# Interface edits in a nanobody against Seleniivibrio acylphosphatase

The target was acylphosphatase from Seleniivibrio.

Target sequence: MRLRARVSGRVQGVGYRASVHRRISRLNVVGYVRNMPDGSVELDVQGEKAEVEKALKEAWEGSPFSAVESVDTEELTEPSGYGSFVIER

Starting nanobody, numbered sequentially along its chain: EVQLVESGGGLVQPGGSLRLSCAASGFTLIFHELSWVRQAPGKGLEWIGRILLFGKLDYNPSLKSLVTISRDNSKNTLYLQMNSLRAEDTATYYCARGRALRRPPLDAMDIWGQGTTVTVSS

Predicted structure:
Amino acid sequence: MRLRARVSGRVQGVGYRASVHRRISRLNVVGYVRNMPDGSVELDVQGEKAEVEKALKEAWEGSPFSAVESVDTEELTEPSGYGSFVIER
Amino acid sequence: EVQLVESGGGLVQPGGSLRLSCAASGFTLIFHELSWVRQAPGKGLEWIGRILLFGKLDYNPSLKSLVTISRDNSKNTLYLQMNSLRAEDTATYYCARGRALRRPPLDAMDIWGQGTTVTVSS
């Protein structure tokens, strides 16, 4: 399955992408994490349902200095085309 | 296409028990917060409780001793177990999907079921 998430709160400039990338890369998923112009972070995660749920949990945890306020999700049906989990700009 | 459908309502005697079901279609329950909400005749909406992401439960303190929320992920279904029912528990019971917020207000819910009616009467 493929899940796209928008993470809102104090999530840019606090090591969020680096922390989340490190932890999600240990899971069997592909996709990306990136900063959005509005101050949020977008994740796109594809893999087995249980692995995607673990990735969502890491997105909520964030980094030591982040403060996640909300995570809005959308299930997508088309494959993402990623071969690993990466930081996108 | 996205839908919540409640069932299991009906007539029950005071002191009785009832389990309500909420079947979800068009989305996967485990990625969302789900709430039970009720509306007694002539009254406003009353939030009962919710299942948060990752399975944590959060209840209205005044109802916590009377209700239990659970989820069957294989059936994509949410449940509300109610015990020791009283006449004041007569209401239409709704399940609703909310945004995943730290402090979710009732107005943060985007999908509602049609409701199922519970009547507690002798």

All structures and binding effects described here were computed rather than measured.

## CDR2 and CDR3 around target W60

The first candidate carried L53->V/R99->G/L101->N/R102->V. In the starting nanobody, L53 lay against target W60, R99 formed a salt bridge with target D72, and L101 grazed target W60, E69 and S70. Binder R102 rested on target W60 and E69 and hydrogen-bonded to the backbone of V68 and E69. Predicted binding was much weaker, and the start remained the working design. No reliable pose emerged, but shortening all these side chains plausibly removed both cover for the tryptophan and charges suited to the acidic target strand.

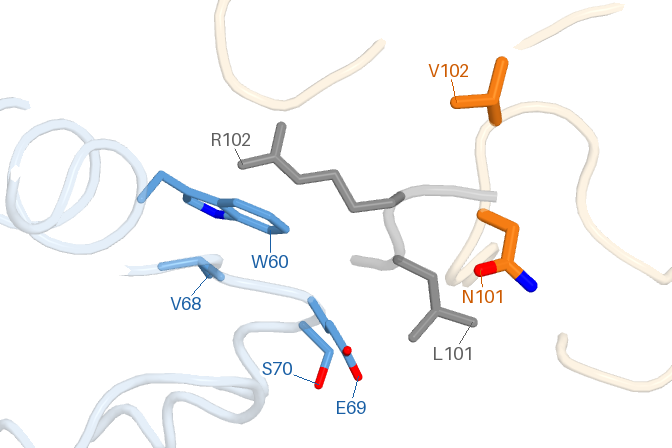
Edits L101->N/R102->V, laid onto the starting pose near target W60, V68, E69 and S70, with old side chains gray, new ones orange and target residues blue. Only one of the repeated predictions is pictured each time, with dashes for its possible hydrogen bonds; the description keeps to bonds found in a majority of the models.

The next edits were F54->D/A100->L. Binder F54 had covered E53, L56, K57 and W60 on the target helix, while A100 touched target W60 and shared a backbone hydrogen bond with target V71. The pair was predicted to impair binding and was dropped. The complex could not be modelled with confidence. Losing the broad aromatic contact may have gone uncompensated in this background, although neither edit was tested alone.

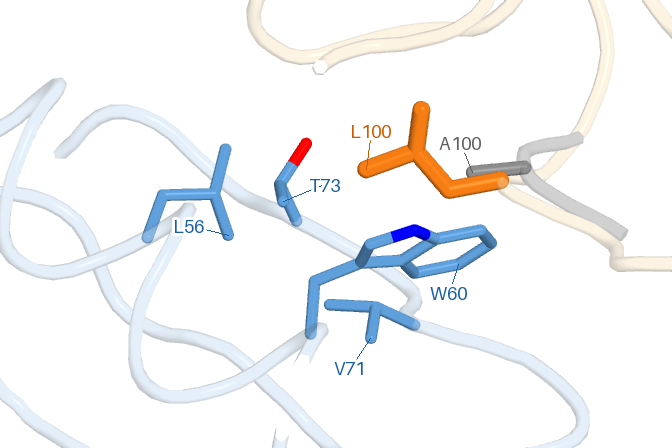
Binder edit A100->L beside target L56, W60, V71 and T73.

F31->Y/F54->R/L101->R/R102->K altered binder F31, which nestled among target M1, L3, K49, V52 and E53, along with the helix contact of F54 and the CDR3 residues beside target W60 and E69. This candidate was a far poorer predicted binder and was set aside. It had no dependable pose. A hydroxyl in a largely nonpolar site, or an arginine near target K57, could have been unfavorable.

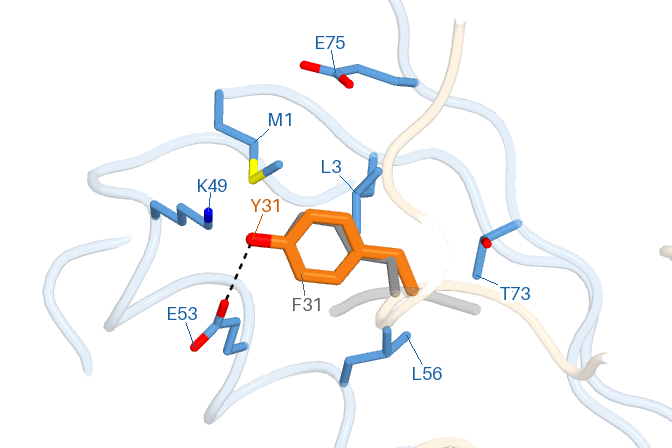
Binder edit F31->Y among target M1, L3, K49, E53, L56, T73 and E75.

## CDR1 and the target strand from D72 to E75

The single edit H32->R replaced a binder histidine that only brushed target T73. Predicted binding was essentially unchanged, so the histidine stayed. R32 formed a salt bridge with target D72, and both it and binder F31 hydrogen-bonded to the backbone of target T73. However, binder R99 lost its own bridge to D72, F54 left target E53, and L53 shifted from target W60 to L56. The gains and losses appeared to cancel.

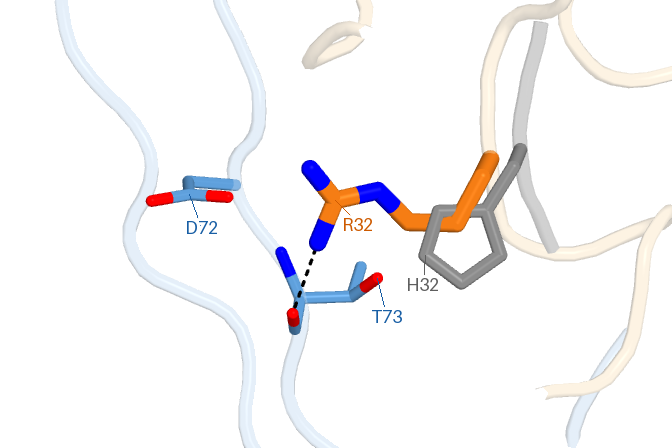
Binder edit H32->R with target D72 and T73.

Another candidate combined F27->N/T28->R/A100->T/R102->M. Binder F27 had skimmed target E75, and T28 had touched target K49 while hydrogen-bonding to E75 through both backbone and side chain. Binder A100 and R102 had paired with the target strand and flanked W60. The combination was expected to reduce affinity sharply and was rejected. With no trustworthy pose to inspect, disturbed hydrogen bonding at both ends of the strand was only a possible cause.

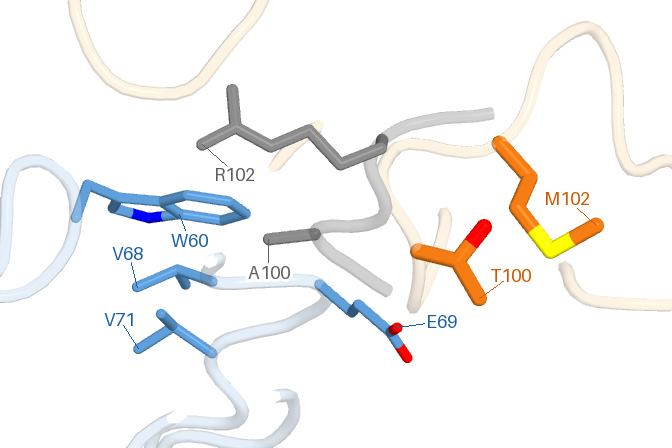
Edits A100->T/R102->M, superimposed on the working design's pose near target W60, V68, E69 and V71.

T28->Q/F54->P changed the binder threonine that held target E75 and the phenylalanine that lay on the target helix. Modelled binding fell steeply, and neither edit was kept. The nanobody's placement became uncertain. Proline may have distorted CDR2, and glutamine may have been too long to reproduce the threonine's hydrogen bond.

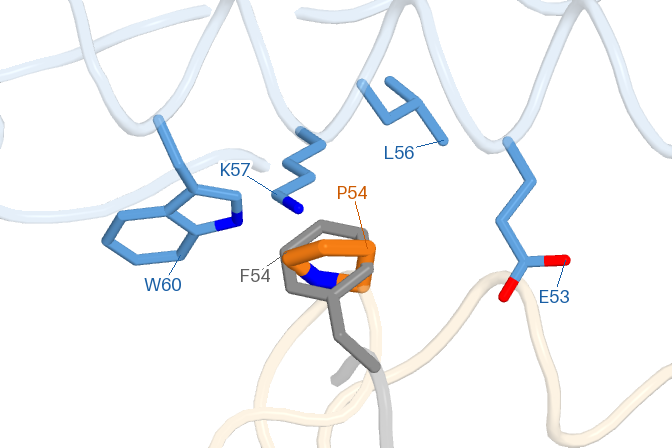
Binder edit F54->P facing target E53, L56, K57 and W60.

H32->Y/L101->S involved binder residues with only marginal contacts, the former to target T73 and the latter to target W60, E69 and S70. The candidate was a better predicted binder and became the working design. Both new side chains remained peripheral, with Y32 skirting target T73, E74 and E75. Elsewhere, binder F31 gained a backbone hydrogen bond to target T73, R99 settled against target D72 while keeping its salt bridge, and L53 moved from target W60 to L56. The benefit may have come from better seating of neighboring residues, and it could not be assigned to either edit.

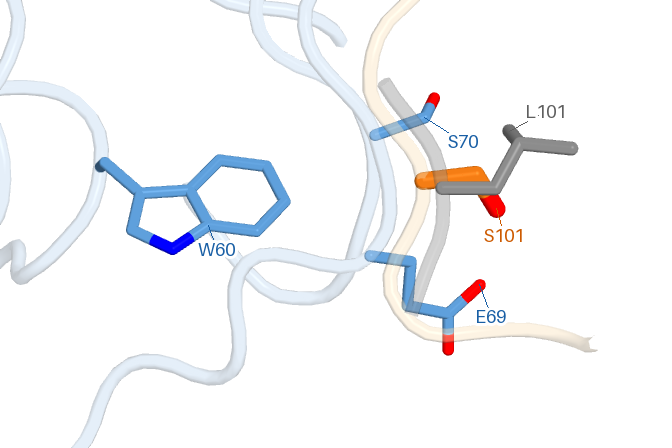
Binder edit L101->S near target W60, E69 and S70.

## The target helix and the adjoining strand edge

In L52->I/F54->D/R99->K/A100->L, binder L52 had made no steady target contact, whereas F54 had lain across the target helix. Binder R99 had engaged target D72, and A100 had met target W60 and V71. Together the edits were predicted to improve binding, and all were carried forward. Binder I52 now reached target W60, and D54 formed a salt bridge with target K57. Binder K99 lay along target S70 and D72 without a salt bridge, and I30 lost contact with target K49. Binder L100 kept the backbone bond and fitted against target L56, W60 and V71.

F54->D/A100->L had been unfavorable in the starting nanobody, so its effect depended on context. The added nonpolar contact from I52, the lysine or the previously adopted edits may have made the ring dispensable.

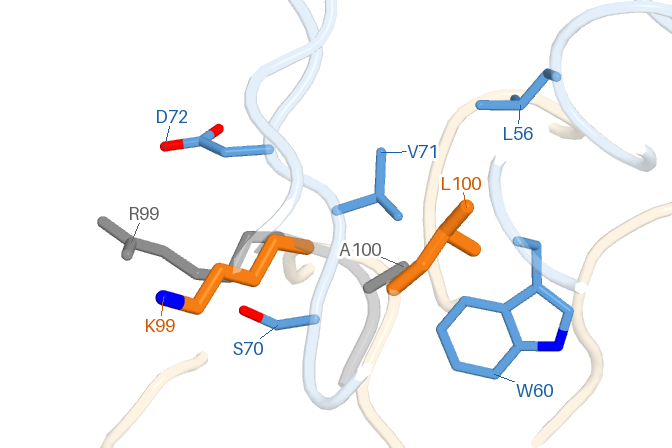
Binder edits A100->L/R99->K with target L56, W60, S70, V71 and D72.

F27->L/Y32->F/L53->A/S101->K came next. Binder L53 had pressed against target L56 and W60, while F27 and Y32 lightly touched the target strand around E75, and S101 grazed target W60, E69 and S70. These edits were expected to hurt considerably and were discarded. No convincing complex was obtained. Truncating L53 would remove the most substantial contact of the set, but loss of the tyrosine hydroxyl or a change in CDR1 shape could also have mattered.

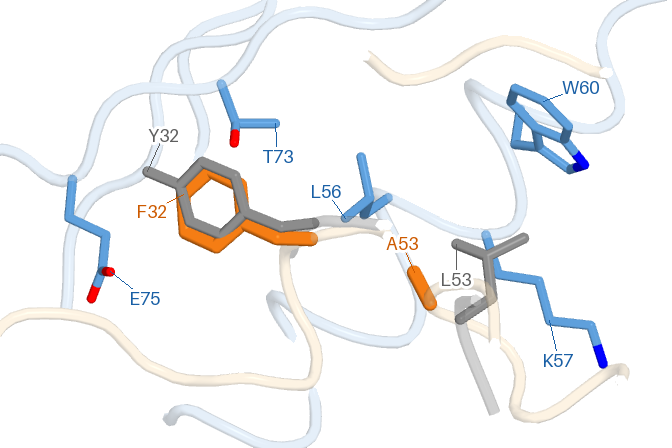
Edits L53->A/Y32->F, placed on the working design's pose with target L56, K57, W60, T73 and E75.

K99->Y alone replaced the binder lysine lying along target S70 and D72. The result was a much poorer predicted binder, so lysine was retained. Although the pose was unresolved, the comparison suggested that a flexible, positive side chain suited this acidic stretch better than a rigid, neutral ring.

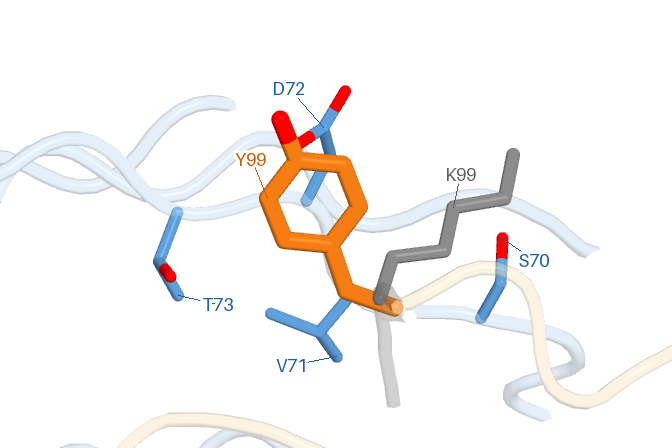
Edit K99->Y, overlaid on the working design's pose beside target S70, V71, D72 and T73.

K99->Y/L100->Y changed the same lysine together with the binder leucine seated against target L56, W60 and V71. Predicted binding was again far weaker than for the working design, which was kept. No reliable pose was found. Because K99->Y was damaging by itself, the result said little about tyrosine at position 100.

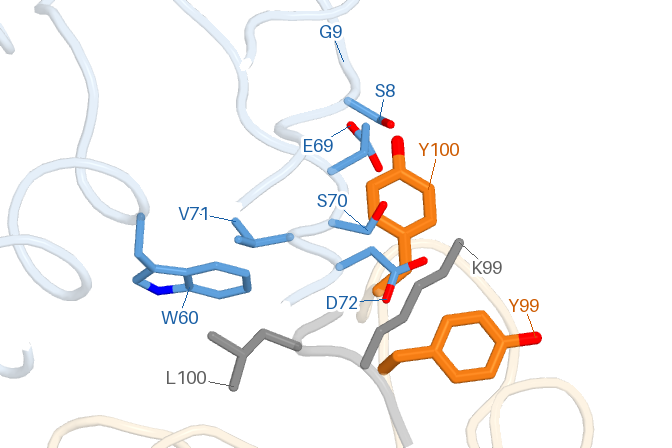
Edits L100->Y/K99->Y, laid onto the working design's pose near target S8, G9, W60 and E69 through D72.

T28->R/Y32->N/L100->M/R102->T affected both ends of the interface. Binder T28 had hydrogen-bonded to target E75, Y32 had brushed target T73 and E75, and L100 had sat between the target helix and strand. Binder R102 had bonded to the backbone of target W60, V68 and E69. The set was predicted to impair binding severely and was not adopted. The binding mode was uncertain, but as in an earlier candidate, replacing T28 and R102 together may have loosened the polar anchors.

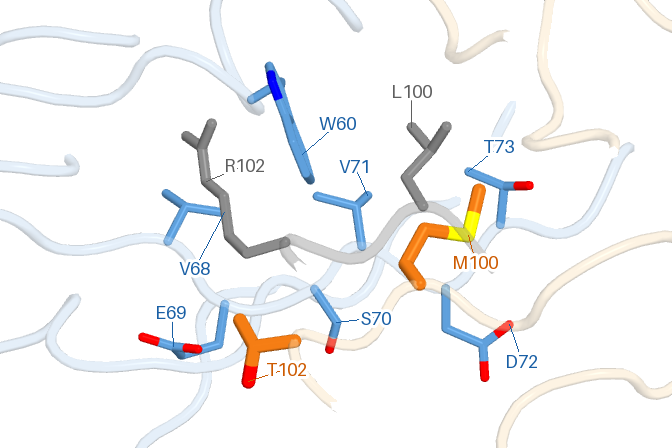
Edits L100->M/R102->T, superimposed on the working design's pose with target W60 and V68 through T73.

## Loop positions in and around the contact surface

P105->S changed a CDR3 proline that had no persistent contact with the target. The edit was expected to enhance affinity and entered the working design. S105 made no steady contact either, so the contacts did not explain the gain. Releasing proline's backbone constraint might have let the loop settle more easily.

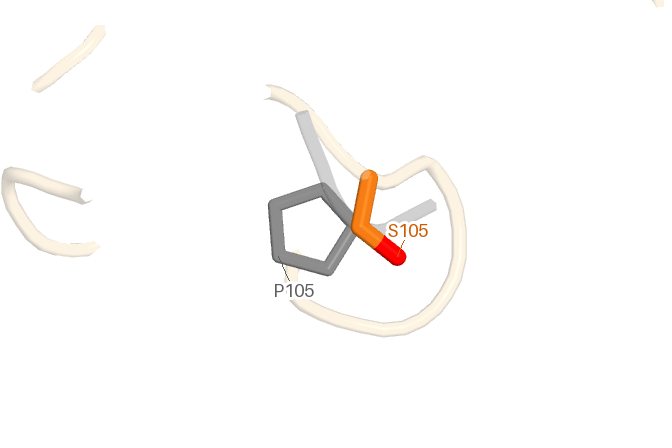
Binder edit P105->S, with no target residue near enough to be drawn.

Y32->N/L100->W followed. In the working design, binder Y32 now hydrogen-bonded to the backbone of target T73, and L100 contacted target L56, W60 and V71. A large drop in predicted binding ruled this candidate out. N32 only grazed T73, and W100 kept its contacts with W60 and V71 but missed L56. Binder I52 lost target W60 and F31 lost target E75, although I30 gained target K49 and L53 gained target K57. The indole may have been too bulky for the leucine's site, though the lost hydrogen bond could also have contributed.

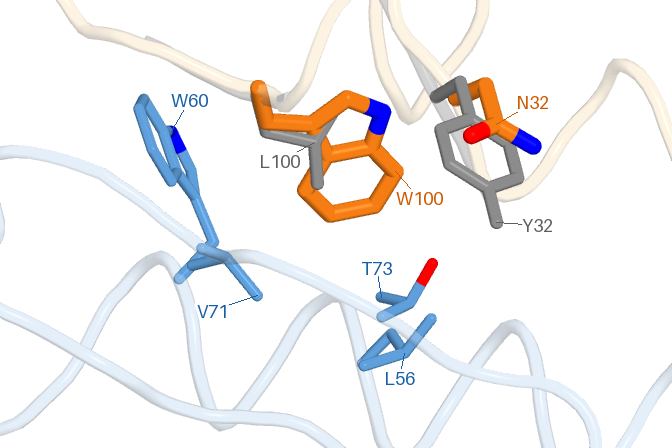
Binder edits L100->W/Y32->N with target L56, W60, V71 and T73.

L29->I/I30->V edited binder L29, which lacked a steady target contact, and I30, which leaned on target E53. Predicted binding was stronger, and both edits were retained. V30 still touched E53 and I29 still had no stable partner, leaving the gain unexplained by contacts. A subtle change in the internal packing of CDR1 was one possibility.

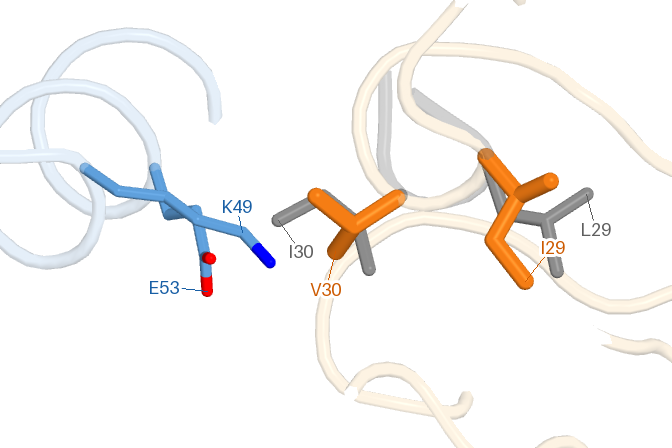
Binder edits I30->V/L29->I near target K49 and E53.

I52->Y exchanged the binder isoleucine on target W60 for an aromatic residue. This edit was expected to reduce affinity greatly, and isoleucine stayed. Y52 still touched W60, but binder D54 lost its packing and salt bridge with target K57, which binder L53 now touched, and L100 lost target L56. The larger ring apparently preserved its own contact by displacing its neighbors.

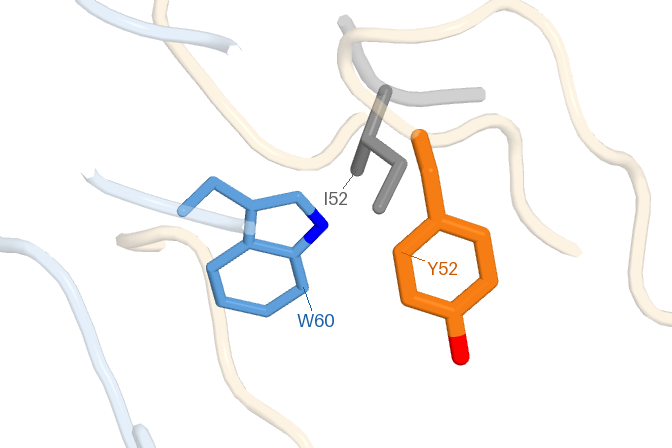
Binder edit I52->Y against target W60.

Y32->R/S101->K replaced binder Y32, which at this stage only skimmed target T73, E74 and E75, and S101, which grazed target W60, E69 and S70. The pair was expected to help and was adopted. R32 formed a salt bridge with target D72 and a hydrogen bond to the T73 backbone, while K101 remained peripheral. Arginine at position 32 had earlier taken over the bridge made by binder R99, whereas K99 had no bridge to lose. That difference may explain the gain, although the charge of K101 near target E69 could also have contributed.

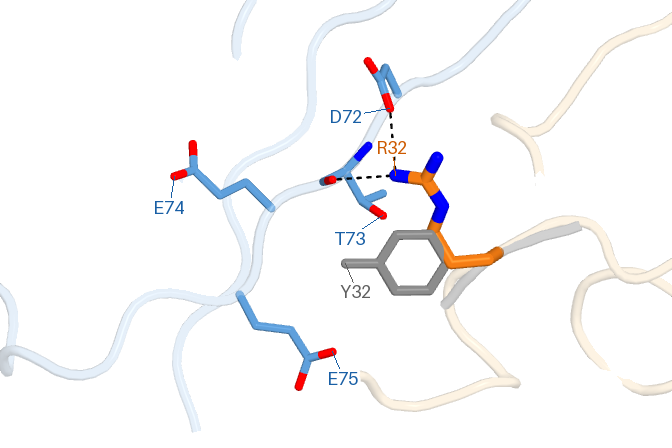
Binder edit Y32->R with target D72, T73, E74 and E75.

## The interface as a whole

This last candidate was the best overall, a far better predicted binder than the start, with a confidently modelled interface. It carried L29->I/I30->V/H32->R/L52->I/F54->D/R99->K/A100->L/L101->K/P105->S.

Final sequence: EVQLVESGGGLVQPGGSLRLSCAASGFTIVFRELSWVRQAPGKGLEWIGRIILDGKLDYNPSLKSLVTISRDNSKNTLYLQMNSLRAEDTATYYCARGKLKRRPSLDAMDIWGQGTTVTVSS

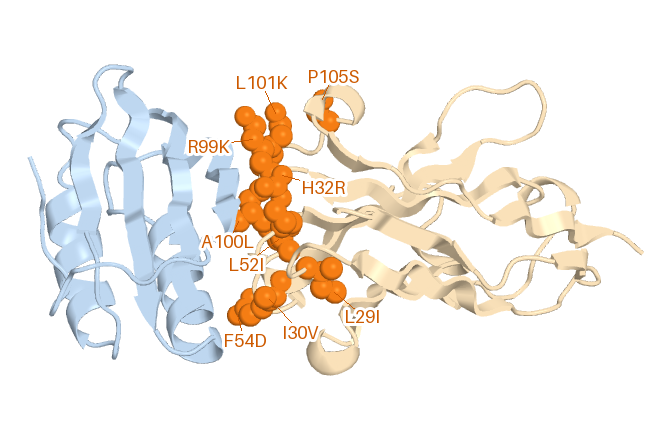
The final complex, with the target pale blue, the binder pale orange and side chains that differ from the start as orange spheres.

The predictions favored a nonpolar center made of medium-sized aliphatic side chains, with binder I52, L53 and L100 gathered around target W60 and the neighboring L56 and V71. Beside it, binder F31 occupied the patch formed by target M1, L3, V52 and L56, and V30 met target E53. Hydrogen bonds ran along the target strand, from binder R102 at V68 and E69, through L100 at V71 and F31 at T73, to T28 at E75. Binder T28, F31, L53 and R102 were only ever replaced alongside other edits, so their individual importance was inferred largely from their contacts.

Around this center, the predictions favored complementary charges: arginine at binder position 32 and lysine at 99 beside target D72, and aspartate at 54 facing target K57, the last only with its accompanying edits. They disfavored tyrosine at binder position 52 or 99 and, less certainly, a bulky ring at 100, a shorter side chain at 53, or the loss of T28 or R102.